User: How can a nanobody grip a helical surface where long, positively charged side chains lie among hydrophobic ones? The target is the large ribosomal subunit protein uL29 from Sulfolobaceae.

Target sequence: MTLKAKEIEKMEIEEIDKKINELQMELLKLRLQSKIGTLKNTASIRNTKKDIARLLTIKIRKEREKPSSANSNKT

Starting nanobody: QVQLVETGGGLVQAGGSLRLSCAASGNTDSLDTLGWYRQAPGKQRELVAAINSDGDTSYADSVQGRFTISRDNAKNAVYLQMNSLTPEDTAVYFCNALRFNIGGPITYDDYWGQGTQVTVSS

Predicted structure:
């Protein structure tokens, strides 16, 4: 099931991070299934990556909409 | 590395139209999200429109219905058609590209153009 951008827009950043973590675990499972030859739907890896990418796109936008900083804190 | 070059900015009267173009060159494989941001004087940079690799679009509420984003994957280009412009649309418009690295720890590459000035006079 592909996540819709309008639904992600409503999420807090913490909720987005939690969903990303869930999808990373799913992606690990799918990659293992592919490696051992039991993965039936090979498009599922690509679709999961795309869901993660959509979540990241909106997360990064929300982070950029916060008040500007004179210098970035790179930690 | 990816270079982004914006064109199409300028001065236009309220109610007019402009089309912005952004050409990407370099290692453009697997760019995930292309978009346009804008920054007016004294304000923070805000998203105007974004389009992902599947063609799904999103728009800021303030531009919904007036602006249209599109991409041409064969030319590695993204476009922003801006109609019904108002003075509130005056800003520097930046092209942005994101590439996500999703194989281990998630990282991303973030690319920006130099910006093009759009000025809408009343």

Advisor: It has to accommodate the charges while covering the greasy patches. Every structure and binding outcome here is a computer prediction, with nothing measured. Numbering runs sequentially along each chain, without an antibody scheme. Swaps are always in the nanobody, and each mutant is compared with the template, the best design so far.

User: In the starting design, CDR1 residue T33 hydrogen-bonds to the target's T57, while S58 in CDR2 has no lasting contact. What does T33D+S58K do?

Advisor: Computed binding goes up, and this mutant becomes the template. D33 gives up the hydrogen bond but stays against T57 and forms a salt bridge with the target's R61. K58 reaches the target's E9 for another. Complementary charge is the likely reason, though the credit cannot be divided between the swaps.

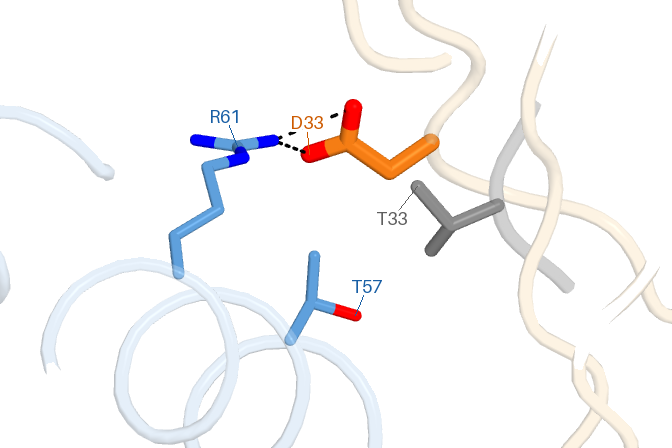
T33D beside the target's T57 and R61, with the old side chain gray, the new one orange and target residues blue. Only one of the repeated predictions is pictured each time, with dashes for its possible hydrogen bonds; only those that persist from model to model count as bonds in the text.

User: D54 in CDR2 forms salt bridges with the target's K50 and R54. What about D54F?

Advisor: Predicted affinity is about the same, so the template stays. F54 lies against those same two residues. Contact with their long hydrocarbon stems may make up for the lost charge pairing.

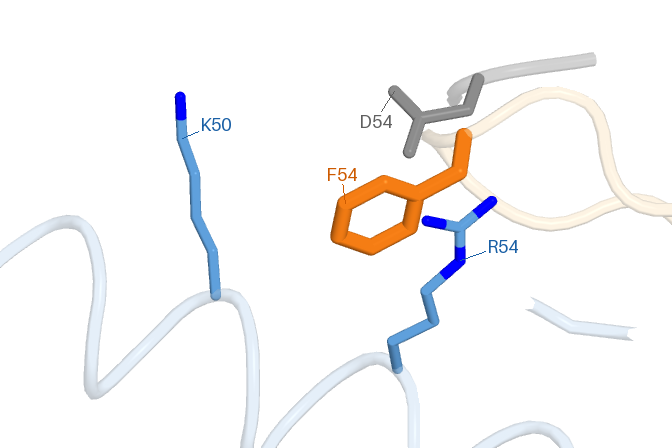
D54F with the target's K50 and R54, the old binder superimposed on the new pose.

User: I102 in CDR3 rests against the target's K49, I52 and A53, and its backbone hydrogen-bonds to R31. How does I102T fare?

Advisor: It scores below the template in predicted binding. T102 keeps the backbone bond and the K49 contact but loses the target's I52 and A53. A smaller side chain bearing a hydroxyl probably suits this hydrophobic patch less well.

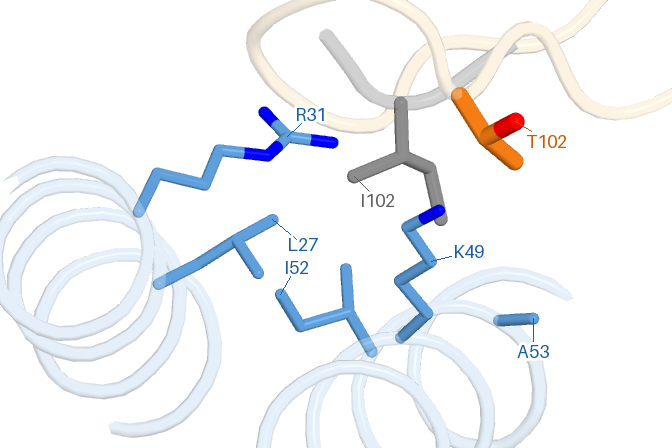
I102T among the target's L27, R31, K49, I52 and A53.

User: Also in CDR3, N96 hydrogen-bonds to the target's R64, D110 forms a salt bridge with it, and the G103 backbone bonds to R31. What happens with N96Y+G103P+D110Y?

Advisor: Computed binding goes down sharply. The nanobody cannot be placed reliably, so there are no new contacts to read. Two partners of R64 become bulky rings and proline restricts the loop's backbone, and any of these could be responsible.

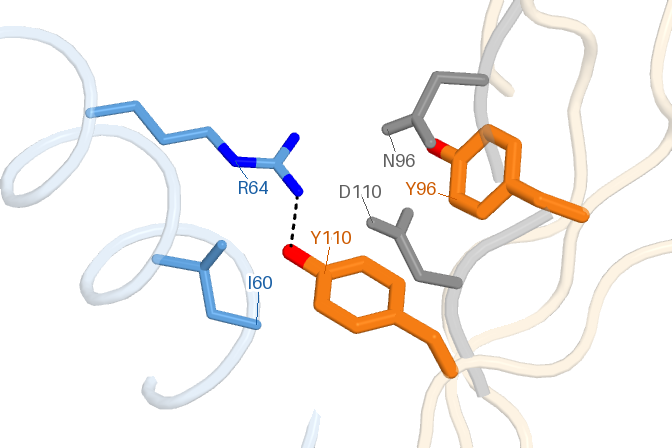
D110Y and N96Y near the target's I60 and R64.

User: The nanobody's N52, in CDR2, leans on the target's R54. What about N52W+D110Y, which also replaces the aspartate paired with R64?

Advisor: Predicted affinity is far lower, again without a trustworthy pose. Sharing D110Y with the previous mutant puts the lost salt bridge under suspicion, but the tryptophan may also be too large.

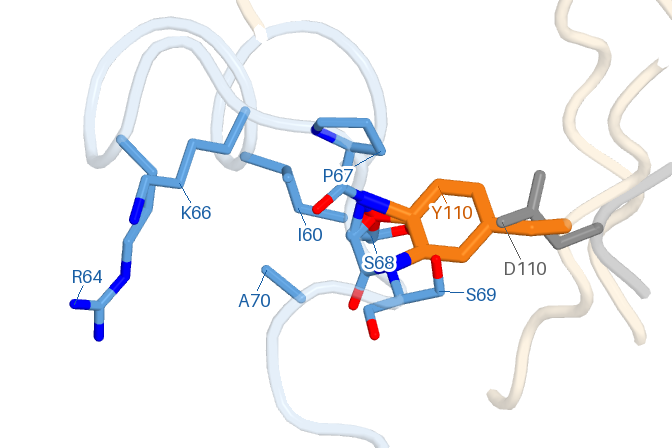
D110Y with the target's I60, R64 and the stretch from K66 to A70.

User: F100 in CDR3 spreads across the target's A53, L56, T57 and I60. What does F100V do?

Advisor: Computed binding goes up, and V100 joins the template. Valine itself touches only A53 and L56, but the nanobody's I106 now reaches the target's I52, and Y108 reaches L56. Removing the ring may let its neighbors settle onto the helix, even though a few contacts elsewhere disappear.

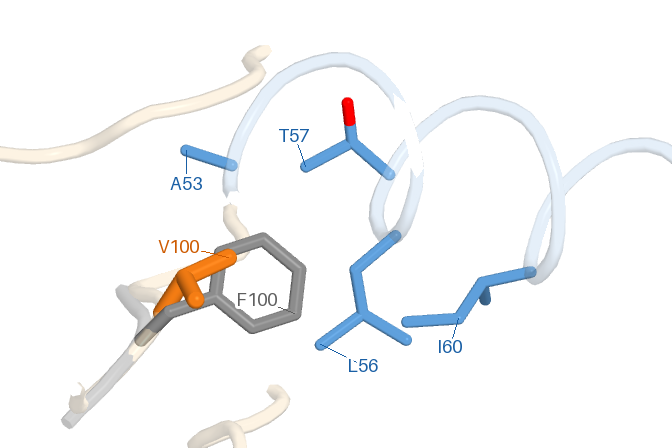
F100V against the target's A53, L56, T57 and I60.

User: Now D33 pairs with the target's R61 and touches T57, D56 in CDR2 meets the target's A5, and G103 only grazes R31. How about D33Y+D56G+G103Q?

Advisor: This scores far below the template, and the prediction settles on no dependable arrangement. Losing two acids opposite a basic surface is a plausible cause, though the glutamine could also disturb CDR3.

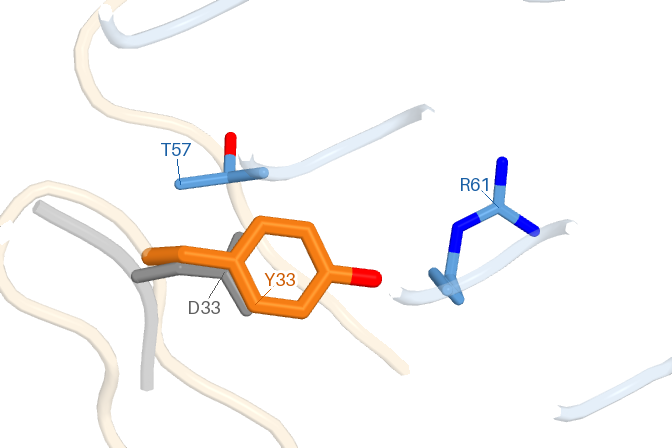
D33Y next to the target's T57 and R61.

User: D32 in CDR1 just brushes the target's A53 and T57, and D56 still rests on A5. What comes of D32N+D56T?

Advisor: Predicted affinity is lower. Both new residues keep roughly the old contacts, while the nanobody's framework loosens around the target's R61 and R64, and K58 gains a salt bridge to E65. The contacts offer no clear explanation, though the reduced negative charge may matter.

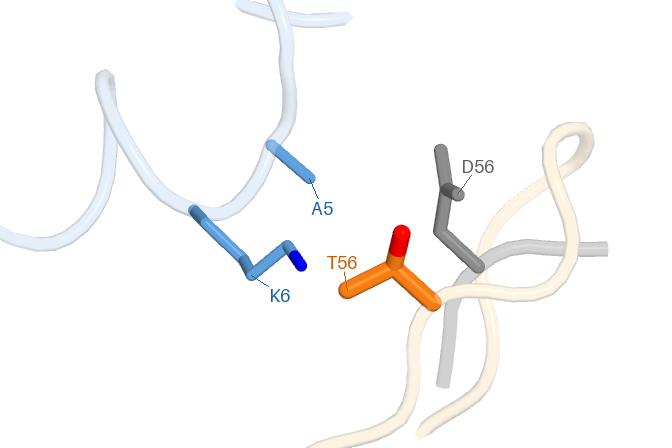
D56T beside the target's A5 and K6.

User: Y108 in CDR3 covers the target's L56 and I60, N96 bonds to R64, and G103 lies at the edge of R31. And N96D+G103A+Y108H?

Advisor: Computed binding goes down. D96 makes salt bridges to the target's R61 and R64, and A103 remains marginal, but H108 holds only I60. Poorer hydrophobic coverage may outweigh the new charge pairs, although no swap is isolated here.

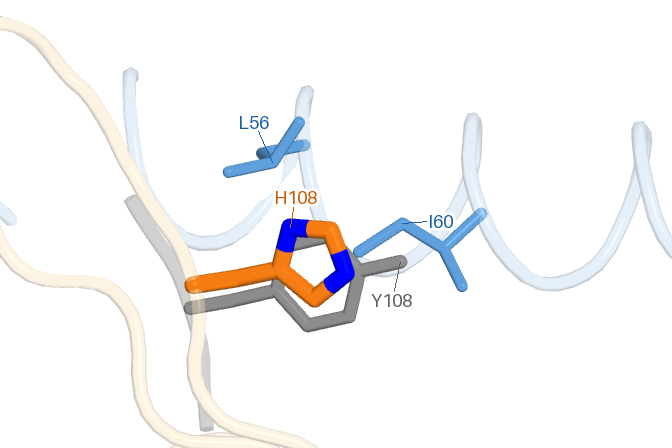
Y108H with the target's L56 and I60.

User: D56 touches the target's A5, G104 in CDR3 skims Q24, and P105 has no regular partner. What about D56E+G104I+P105T?

Advisor: Predicted affinity is higher, and all three swaps enter the template. E56 lies against the target's K4 and A5, hydrogen-bonds to the A5 backbone and forms a salt bridge with R54. I104 and T105 only brush Q24. The longer reach of glutamate is the most visible explanation, but the other two could help by reshaping the loop.

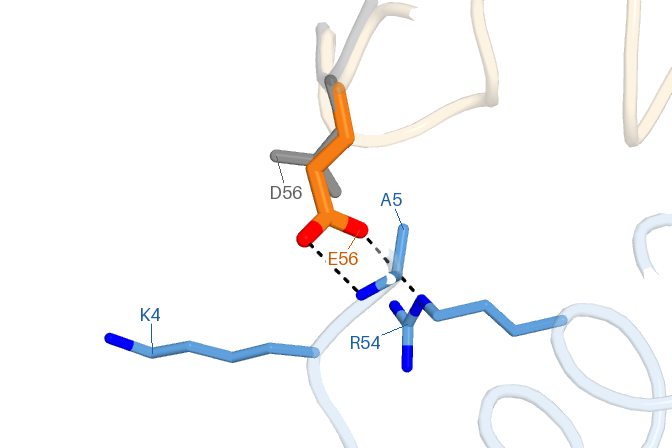
D56E with the target's K4, A5 and R54.

User: L34 in CDR1 makes glancing contact with the target's R61, and I106 in CDR3 sits against Q24 and I52. How does L34S+I106L compare?

Advisor: Computed binding holds about level, and neither swap is kept. S34 is as peripheral as the leucine was. L106 retains both contacts and adds the target's L56, so a similar aliphatic side chain seems acceptable there.

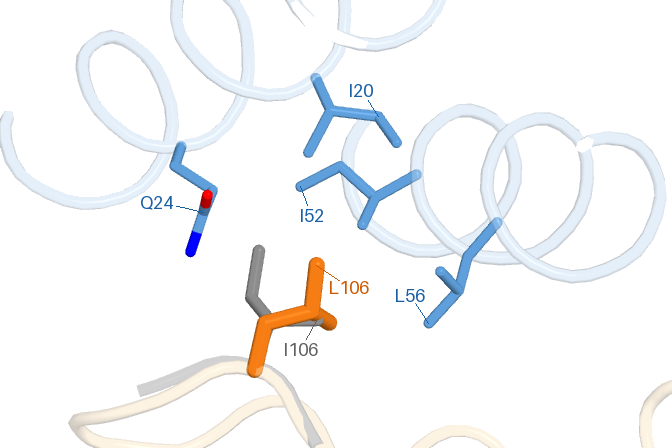
I106L among the target's I20, Q24, I52 and L56.

User: V100 rests on the target's A53 and L56, while G35 in CDR1 and T107 in CDR3 hardly reach R61 and L56, respectively. What does G35E+V100P+T107N do?

Advisor: Predicted affinity is much lower, and the binding position becomes uncertain. Proline might distort CDR3, or glutamate might crowd a spot that held only glycine, but the causes cannot be separated.

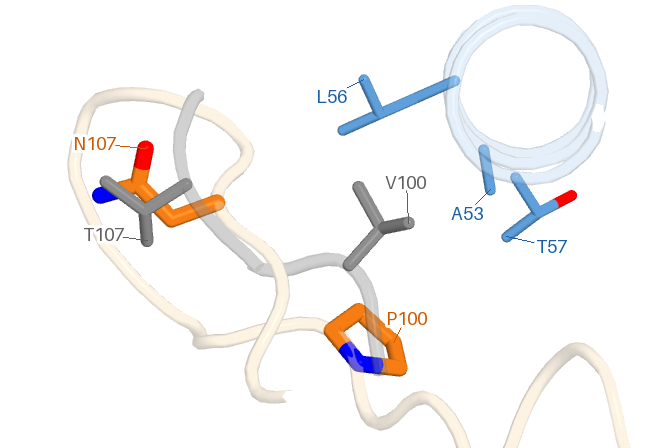
T107N and V100P near the target's A53, L56 and T57, with the mutant superimposed on the earlier design's pose.

User: Take G35N+E56G+Y108F. G35 is on the fringe of the target's R61, E56 engages K4, A5 and R54, and Y108 covers L56 and I60.

Advisor: Computed binding goes down a long way. G56 only grazes the target's A5 and K6, and the nanobody's I106 comes away from Q24 and I52. F108 keeps both of the tyrosine's contacts and N35 stays marginal. Losing the glutamate's interactions is therefore a likely contributor, though it is not tested alone.

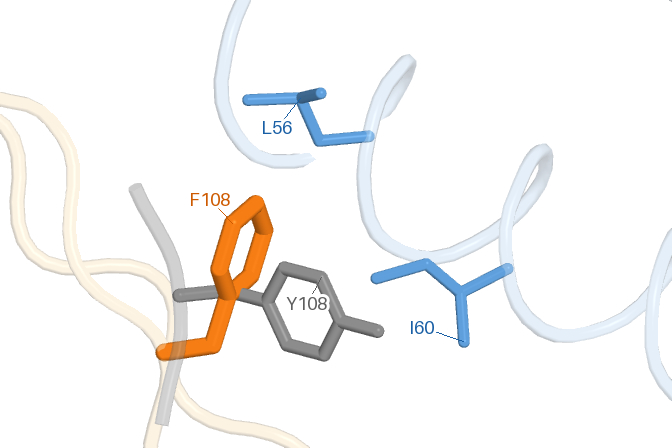
Y108F against the target's L56 and I60.

User: Back at I106, which touches the target's Q24 and I52, what about I106F by itself?

Advisor: It scores below the template in predicted affinity. The ring keeps those contacts and adds the target's I20 and L56, but the nanobody's Y108 loses L56. Since leucine appears tolerated, the extra bulk may be displacing a useful neighbor.

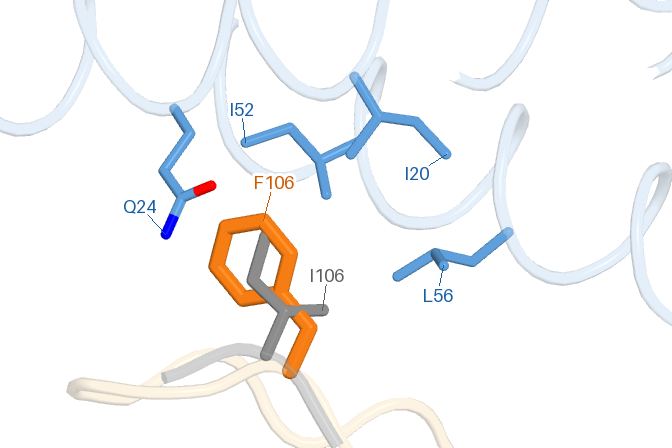
I106F among the target's I20, Q24, I52 and L56.

User: In this template D32 touches the target's A53, N96 hydrogen-bonds to R61 and R64, and D110 pairs with R64. What happens with D32P+N96D+D110Y?

Advisor: Predicted affinity is far lower, with no credible docking. An earlier mutant with N96D kept its pose, whereas every mutant containing D110Y loses it. That points toward D110, although it never changes alone and the proline could also hurt.

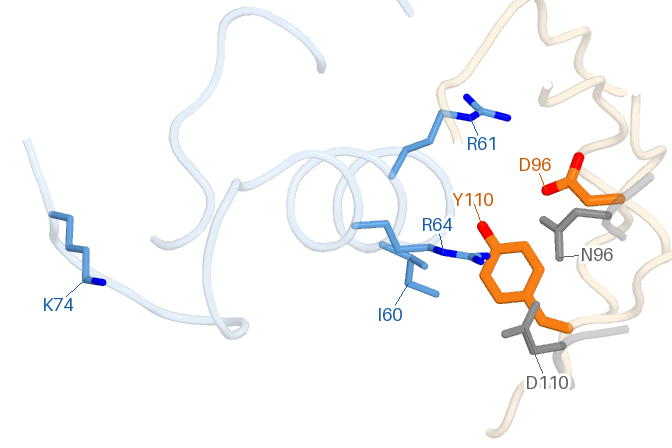
D110Y and N96D near the target's I60, R61, R64 and K74.

User: I102 now lies against the target's K49 and I52. What about I102V?

Advisor: Computed binding is essentially unchanged, and the template stays. V102 keeps both contacts and makes a backbone hydrogen bond to the target's R31. Valine is about the size of threonine, so the earlier drop with I102T probably reflects polarity more than size, though the templates differ.

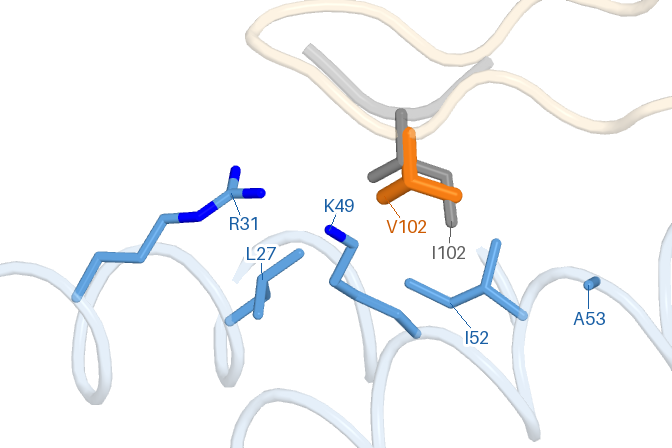
I102V among the target's L27, R31, K49, I52 and A53.

User: Which design comes out best overall?

Advisor: The template carrying T33D+D56E+S58K+F100V+G104I+P105T. Its predicted affinity is far higher than the starting nanobody's, and its interface is modelled with confidence.

Final sequence: QVQLVETGGGLVQAGGSLRLSCAASGNTDSLDDLGWYRQAPGKQRELVAAINSDGETKYADSVQGRFTISRDNAKNAVYLQMNSLTPEDTAVYFCNALRVNIGITITYDDYWGQGTQVTVSS

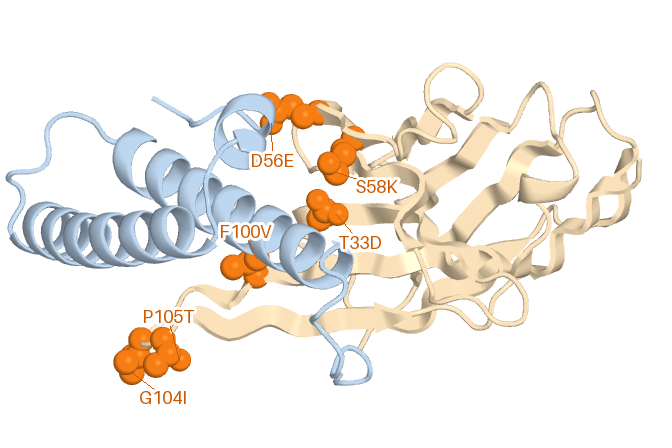
The whole final complex, with the target pale blue, the binder pale orange and side chains that differ from the start as orange spheres.

User: So what does this target want from a binder?

Advisor: The predictions favor acidic and polar partners for its arginines. The nanobody's D33 pairs with the target's R61 and D110 with R64, while N96 and framework residue Y37 hydrogen-bond to both. In CDR2, the long acid E56 reaches the target's R54 and the backbone of A5, and K58 meets its E9 and E65. Nanobody position 54 is more permissive, taking aspartate or phenylalanine.

Along the target's I52, A53, L56 and I60, the predictions favor moderately sized hydrophobic side chains from CDR3: L98, valine at 100, isoleucine or valine at 102, and isoleucine or leucine at 106, with the ring of Y108 alongside.

They disfavor phenylalanine at nanobody positions 100 and 106, and threonine at 102. With less certainty, because these swaps only appear in combinations, they also argue against replacing D110 with tyrosine, removing the acid at 33 or 56, and introducing proline at 32, 100 or 103.